The target is ribosome maturation factor RimM from Bacteriovoracales.

Target sequence (possibly a single domain): MKENKLIELGTCAKPHGIKGAFSLHLESGDESILEAGMKLTLYPLSEKSCIDKEGEVVEIQKISVGNKTIAEFKGIADRNKVEAMIPFKICIDRSEFPEADDDEYYISDLIGLEVYEYETEVHLGRISKYYENSVQIILVISGKKPFEVPFVEHFVPDVDVEAGKIWVVVPEVI

Starting minibinder: QPFAALRARLLEVLERYPPGAFEGPVEDLFAYLYWLYEKYGPLTEEQIRRAVERFERQYERRR

The two are predicted to dock like this:
């Protein structure tokens, strides 16, 4: 097995239609990176799922994003098979992402970066996850004093993915 | 629609500043207010005004 990180994207607990489609439940923002031809790794979420506990790789044949995210996987065209596979967790190998330029990065690249306060250089913790609201990405920092920061220039003046560091201004709360 | 309503309220607060008195980036300020809204629910006008003041002080202190 390669030592690549698998990134969790969401889950699936519902089929869609009768011709082998899946209604996916993805974390906000993750829908935009998925395209036909990408490979996902699925893990069972219950003993009723026929999916191998060690993970099964599927390839996206078709995906549509709207009020619901609907996917079809190559070789799975039968609702009975879909029913046998659910519920499952959806992961993607980071290598499935397009290569970024040297000065570009994906939001998922921020996970695990060491967080420093911009003016003082004090270490605050690590990025543990992110989520999106209707306006922007919110970074979640774990550490002795966990906090969140909107991913905008005022609050995140600098990011150095290669050095594994990110600098923030801690937002005041009410 | 809380997104549009909050943006309108922010603009009303900012219109009370003399021209040039508020120099911070408005889009980042809106992101901050929306994040506060998501965490705490509807914000009073006083809470919005205080948040704008805190944001502007942080902005001025940095540059």
């Amino acid at each position: 097995m390669k030592e690549n990180k698998l990134i969790e994207l969401g889950t699936c607990a519902k089929p869609h239609g009768i011709k082998g489609a899946f209604s996916l439940h993805l974390e906000s923002g993750d829908e935009s990176i998925l395209e036909a031809g990408m490979k996902l790794t699925l893990y069972p979420l219950s003993e009723k799922s026929c999916i191998d506990k060690e993970g099964e790789v599927v390839e996206i044949q078709k995906i549509s994003v709207g009020n619901k995210t609907i996917a079809e996987f190559k070789g799975i065209a039968d609702r009975n098979k879909v029913e046998a596979m659910i519920p499952f967790k959806i992961c993607i190998d980071r290598s499935e992402f397009p290569e970024a330029d040297d000065d570009e990065y994906y939001i998922s690249d921020l996970i695990g970066l060491e967080v420093y306060e911009y003016e003082t250089e004090v270490h605050l913790g690590r990025i543990s996850k992110y989520y999106e609201n209707s306006v922007q990405i919110i970074l979640v920092i774990s550490g002795k004093k966990p906090f969140e920061v909107p991913f905008v220039e005022h609050f995140v003046p600098d990011v150095d993915v290669e050095a594994g560091k990110i600098w923030v201004v801690v937002p005041e709360v009410i | 629609q809380p997104f549009a309503a909050l943006r309108a309220r922010l603009l009303e607060v900012l219109e009370r500043y003399p021209p040039g008195a508020f120099e911070g980036p408005v889009e980042d300020l809106f992101a901050y207010l929306y994040w506060l809204y998501e965490k705490y629910g509807p914000l009073t006008e006083e809470q919005i005004r205080r948040a704008v003041e805190r944001f502007e002080r942080q902005y001025e202190r940095r540059r």

All structures here, and every gain or loss in binding, come from computational prediction and have not been checked by experiment.

The first mutant combines D28V and Y59V, and it is predicted to bind far more weakly than the starting design. In the original binder, Asp28 on helix 2 lies against target Val152 and His154 and hydrogen bonds to the His154 backbone, while Tyr59 on helix 3 only grazes that histidine. Valine has no polar group to continue the hydrogen bond, which may matter, but the mutant cannot be placed reliably on the target. The starting sequence remains the working design, to which each new change is applied.

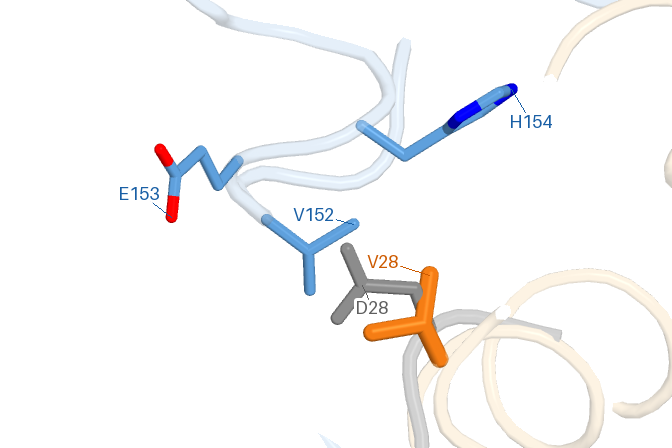
D28V is shown with the old side chain in gray, the new one in orange, and target Val152, Glu153 and His154 in blue. Only one of the repeated predictions is pictured each time, with dashes for its possible hydrogen bonds; the text follows the consensus of the predictions, so the two can differ.

Pairing F30Y with F55H is expected to hurt badly. Binder Phe30, on helix 2, normally touches target Val135, and Phe55, on helix 3, rests against target His154 and Phe155. Both changes add polarity to a nonpolar ring, and polar atoms are costly to bury without a partner. With no trustworthy model of this complex, that explanation is tentative, and neither change is kept.

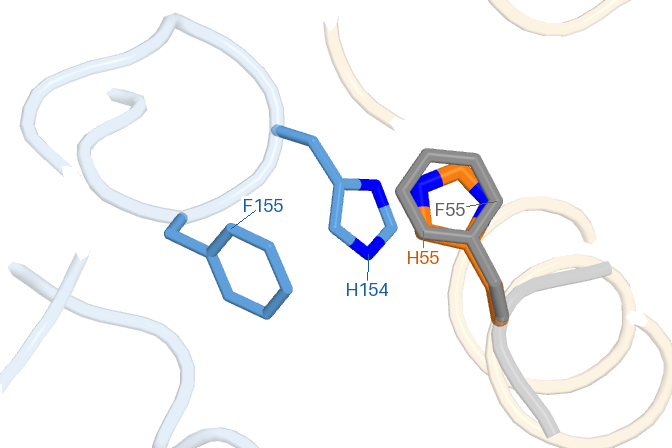
F55H is shown beside target His154 and Phe155.

Y59L alone leaves predicted binding about the same. Leucine settles against target His154 more fully than the tyrosine does, and binder Gln58 picks up a contact with target Val169. Extra contact does not automatically make a better interface, and the working design keeps Tyr59.

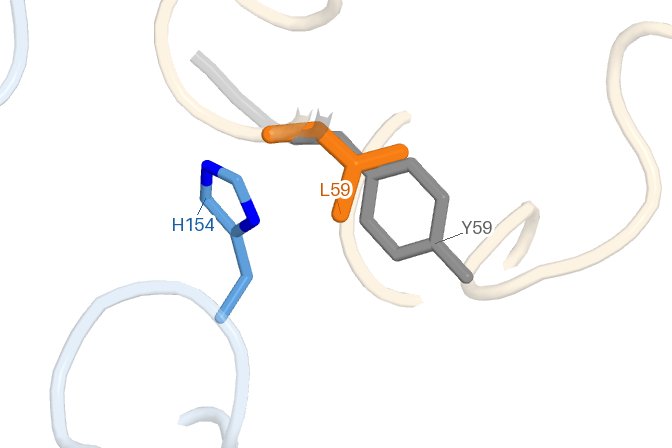
Y59L is shown next to target His154.

With R62I, near the end of helix 3, the design is predicted to bind more tightly. Arg62 hydrogen bonds to both the backbone and side chain of target His154 and also touches target Val169. Isoleucine gives all this up and leans on target Glu119, while binder Gln58 gains contact with Val169 and binder Arg61 with Glu119. The arginine's hydrogen bonds may not repay the cost of immobilizing a long, charged side chain and stripping away its water. R62I enters the working design.

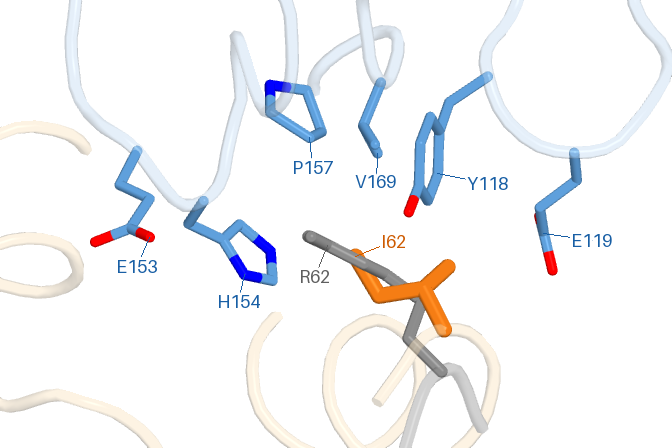
R62I is shown among target Tyr118, Glu119, Glu153, His154, Pro157 and Val169.

A mutant carrying D28F and E38D, both on helix 2, underperforms by a wide margin in silico. Phe28 spreads across target Val152, Glu153 and His154 but cannot make the aspartate's hydrogen bond to the backbone. The shorter Asp38 still reaches target Asn133. Between the two changes, binder Phe30, Ala31 and Tyr34 lose their packing against target Val135, Gln136 and Asn133, respectively, which suggests that the helix sits differently. The pair is discarded.

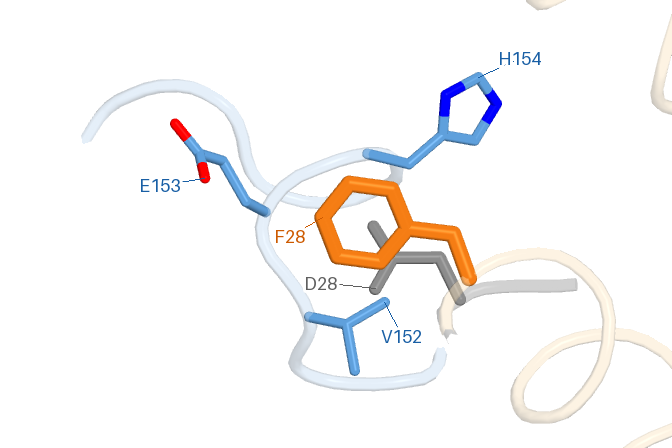
D28F is shown against target Val152, Glu153 and His154.

L43W together with R54I is expected to give a much weaker binder. Leu43, in a binder loop, only brushes target Ile174, whereas Arg54 on helix 3 forms a salt bridge with target Glu172. Isoleucine cannot supply that charge pairing, and tryptophan adds considerable bulk to the loop. No dependable bound structure emerges to show which matters, and both changes are dropped.

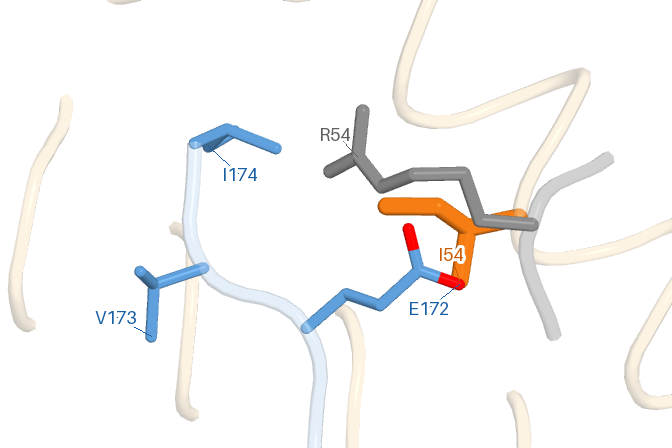
R54I is shown near target Glu172, Val173 and Ile174.

F30Y, now on its own, is predicted to bind worse than the working design. The tyrosine does not maintain the phenylalanine's contact with target Val135, and binder Glu38 loses touch with target Asn133. Since the only chemical difference is a hydroxyl group, a reasonable inference is that the spot beside this nonpolar valine suits a plain ring better. Phe30 stays.

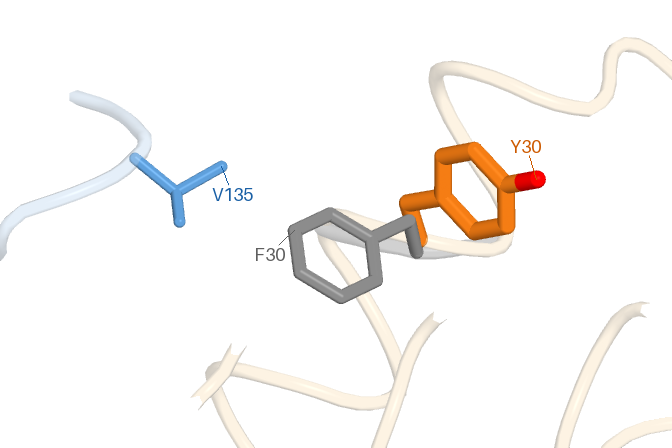
F30Y is shown with target Val135.

Combining D28F with I62V is expected to hurt greatly. Phe28 again trades the hydrogen bond to target His154 for broader contact, and binder Phe30 and Ala31 again lose their packing against target Val135 and Gln136. Val62 touches target Val169 in place of Glu119. The same disturbance in both Phe28 mutants points toward the bulky ring, although neither isolates it. The working design is unchanged.

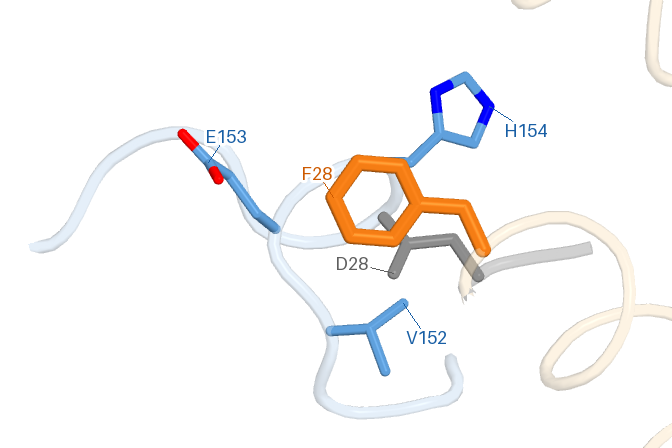
D28F is shown in this mutant alongside target Val152, Glu153 and His154.

Y40K, on helix 2, is predicted to bind about as well as the working design. Lysine preserves the tyrosine's contacts with target Val173 and Ile174, presumably through its hydrocarbon stem, and adds a hydrogen bond to the Ile174 backbone. Binder Leu36 and Arg54 also gain contacts with this tail of the target. An aromatic ring thus seems optional at position 40, but with no clear benefit the change is not adopted.

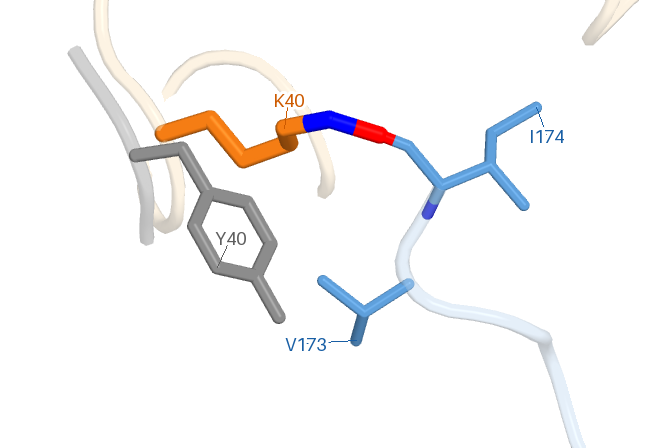
Y40K is shown beside target Val173 and Ile174.

The mutant with D28Y and Y34S is predicted to bind far worse. Tyr28 hydrogen bonds to target Glu153, but the bond to the His154 backbone is gone. Farther along helix 2, Tyr34 covers target Asn133, Ser134 and Val135, whereas the small serine keeps only Val135 and adds a hydrogen bond to target Gln136. The new polar contacts apparently fail to replace what the aspartate and the broad ring provide, and the pair is set aside.

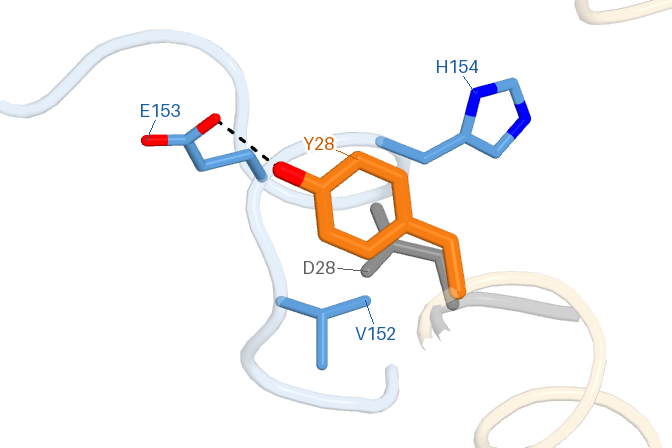
D28Y is shown with target Val152, Glu153 and His154.

I62F underperforms the working design in silico. The ring retains the contact with target Glu119 and extends to target Tyr118 and Val169, yet binder Gln58 comes away from Val169 and binder Tyr59 from target His154. The larger side chain seems to win its contacts at the expense of its neighbors, so it pays to look beyond the changed residue. Ile62 is retained.

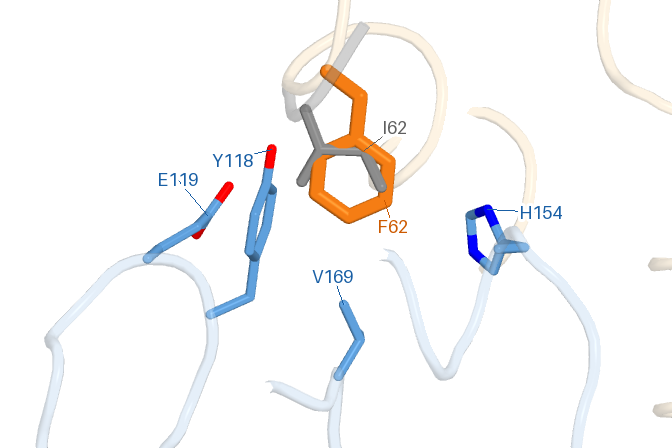
I62F is shown with the old binder overlaid on the new pose, near target Tyr118, Glu119, His154 and Val169.

Making R54W and Q58S together on helix 3 is expected to produce a stronger binder. Tryptophan gives up the salt bridge to target Glu172 but still touches that residue, and it reaches target Phe155 and Pro171, nonpolar surfaces well suited to a large, flat ring. Ser58 keeps the glutamine's hydrogen bond to target His154 while letting go of Val169. Other contacts shift both ways: binder Ala31 gains target Val152, for example, and binder Trp35 loses target Val173. The smaller serine may make room for the tryptophan, but their contributions cannot be separated. Both join the working design.

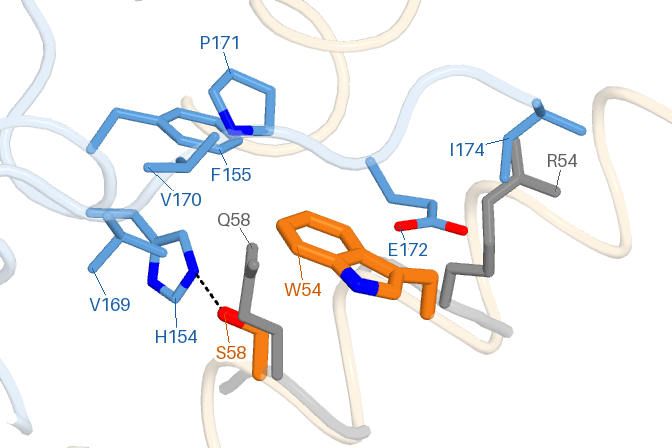
R54W and Q58S are shown with target residues including His154, Phe155, Val169, Pro171 and Glu172.

After Y32L, on helix 2, the design is predicted to bind more weakly. Tyr32 does two jobs, lying against target Phe155 and Pro171 and hydrogen bonding to the backbone of target Glu172. Leucine retains only the Phe155 contact, and binder Arg50 also loses target Ile174. Nonpolar character alone appears insufficient here without the tyrosine's reach and hydroxyl, so Tyr32 remains.

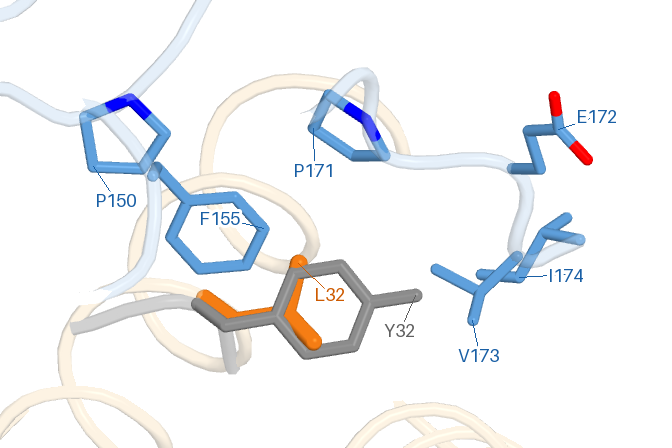
Y32L is shown with target residues including Pro150, Phe155, Pro171 and Glu172.

A31S makes little difference to predicted binding. The backbone of this helix 2 residue still hydrogen bonds to target Gln136, an interaction that needs no particular side chain. Serine also stays against target Val152, though its packing with Gln136 lapses. The site seems to accept either small residue, and the working design keeps alanine.

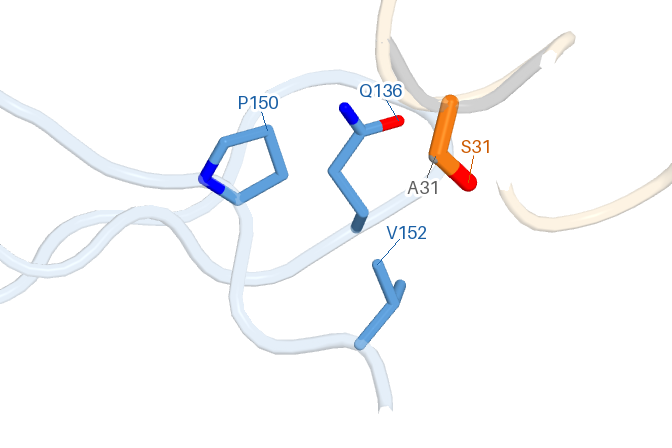
A31S is shown among target Gln136, Pro150 and Val152.

Introducing Y59R and I62R is expected to hurt. Arg59 touches target His154 as the tyrosine does. Arg62 recovers its hydrogen bonds to that histidine and contacts target Tyr118 and Pro157, but lacks the isoleucine's packing against Glu119 and His154. This agrees with the earlier preference for isoleucine, although crowding positive charges at the end of helix 3 could also contribute. Neither arginine is carried forward.

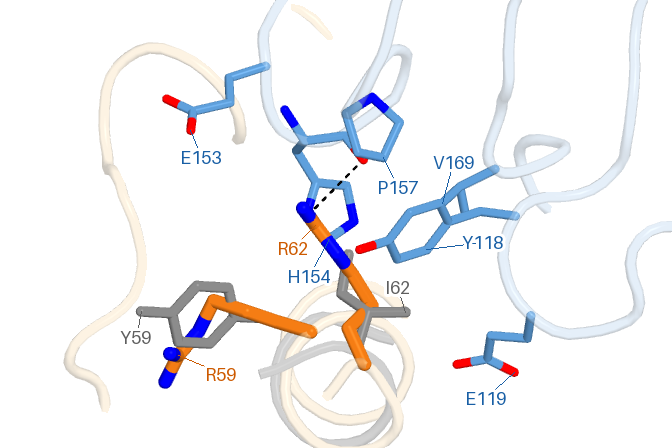
I62R and Y59R are shown with target residues including Tyr118, Glu119, His154 and Pro157.

The mutant bearing F3Q and L33I outperforms the working design in silico. Phe3, on helix 1, touches target Val135 in the starting complex but by now has no persistent partner. Glutamine lies against target Ser134 and Val135 and hydrogen bonds to both the backbone and side chain of Ser134, a natural role for an amide facing a loop. Binder Trp35 also regains target Val173. Position 33 on helix 2 makes no lasting target contact with either side chain, so Gln3 offers the more visible explanation, though Ile33 could act through the binder's own packing. Both changes are kept.

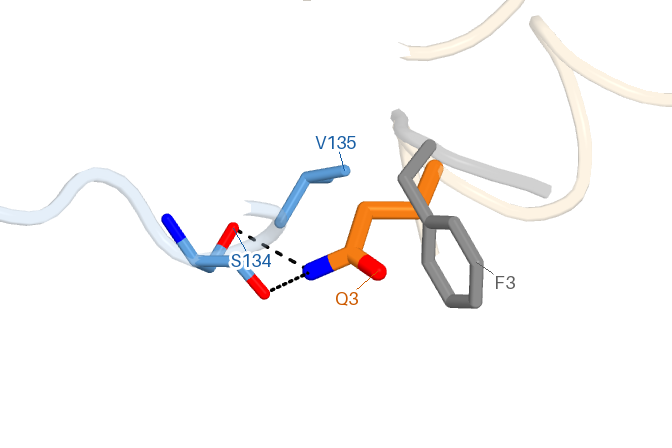
F3Q is shown next to target Ser134 and Val135.

With F30Y and Y32M, the design is predicted to bind worse. Tyr30 does hold on to target Val135 this time, so a tyrosine there does not always break that contact. Met32, like leucine before it, keeps target Phe155 but loses Pro171 and the hydrogen bond to the Glu172 backbone. Binder Gln3 also loses part of its hold on target Ser134 and Val135. Changes at each position are unfavorable alone in the earlier predictions, so both may contribute, and neither is retained.

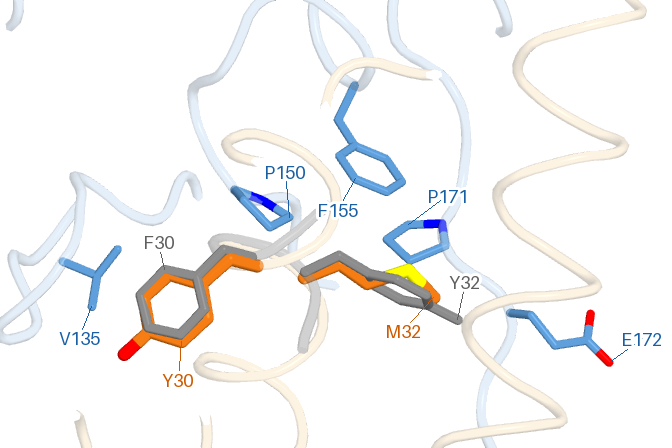
Y32M and F30Y are shown with target Val135, Pro150, Phe155, Pro171 and Glu172.

D28M plus A31I is expected to yield a weaker binder. Methionine runs along target Val152, Glu153 and His154 without the aspartate's hydrogen bond. Ile31 still touches target Gln136 and Val152, but its backbone no longer bonds to Gln136, and binder Gln3 loses some contact with target Ser134. The larger side chains may hold helix 2 too far from the target for those bonds to form. The pair is not adopted.

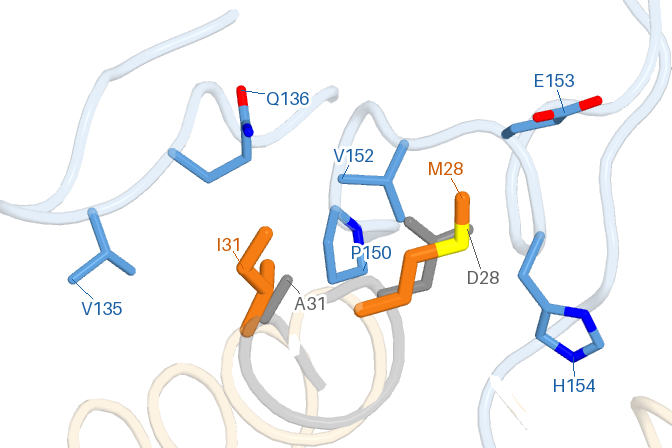
D28M and A31I are shown with target residues including Gln136, Val152, Glu153 and His154.

F55Y with R61K, both on helix 3, is predicted to bind much more weakly. Tyr55 stays against target His154 and Phe155 and even adds a hydrogen bond to the histidine. Lys61 still touches target Glu119 but does not form the arginine's salt bridge, and binder Ile62 loses Glu119 while gaining target Pro157. The missing salt bridge, an awkwardly buried hydroxyl, or both could be responsible. Chemically conservative changes can be costly, and these are left out.

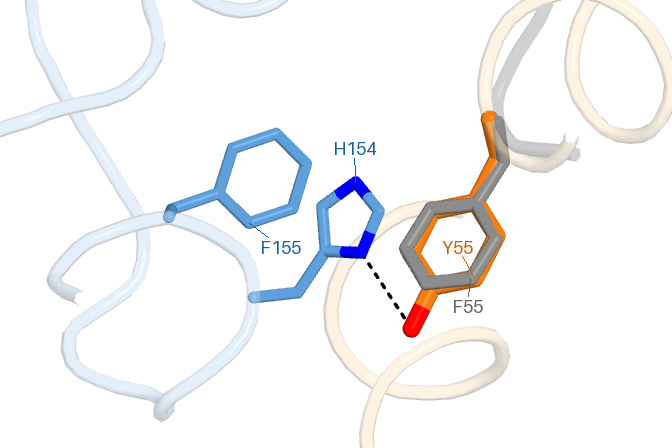
F55Y is shown against target His154 and Phe155.

The best design overall carries F3Q, L33I, R54W, Q58S and R62I, and it is predicted to bind far more tightly than the starting design.

Final sequence: QPQAALRARLLEVLERYPPGAFEGPVEDLFAYIYWLYEKYGPLTEEQIRRAVEWFERSYERIR

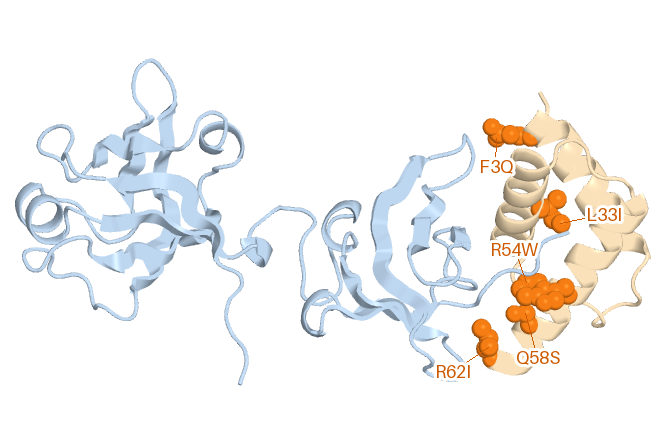
The whole final complex is shown with the target in pale blue, the binder in pale orange, and the side chains that differ from the start as orange spheres.

Against this target, the predictions favor keeping the contact face of binder helix 2. That means Asp28 to hydrogen bond with the target His154 backbone, a plain aromatic Phe30 beside target Val135, a small residue at 31, and Tyr32 to span target Phe155, Pro171 and the Glu172 backbone. Binder Tyr34 covers the target loop from Asn133 to Val135, and position 40 accepts tyrosine or lysine. Binder Trp35 sits among target Ile138, Pro150, Pro171 and Val173 and joins binder Lys39 in engaging target Glu148. Those two look important in the model, but neither is ever varied.

Around that helix, the predictions favor glutamine at binder position 3 facing target Ser134, along with Ile33, and tryptophan at 54 against target Phe155 and Pro171, along with a small, polar Ser58. At 62 they prefer a medium-sized nonpolar isoleucine to arginine or phenylalanine. They argue against a hydroxyl at 30 and against losing the tyrosine at 32. They also disfavor nonpolar or aromatic residues at 28, bulk at 31, a small residue at 34, polar rings at 55 and loss of the Arg61 salt bridge to target Glu119, though each of these cautions rests on paired changes. Throughout, a new contact or hydrogen bond is a poor guide to predicted binding until it is weighed against what the rest of the interface gives up.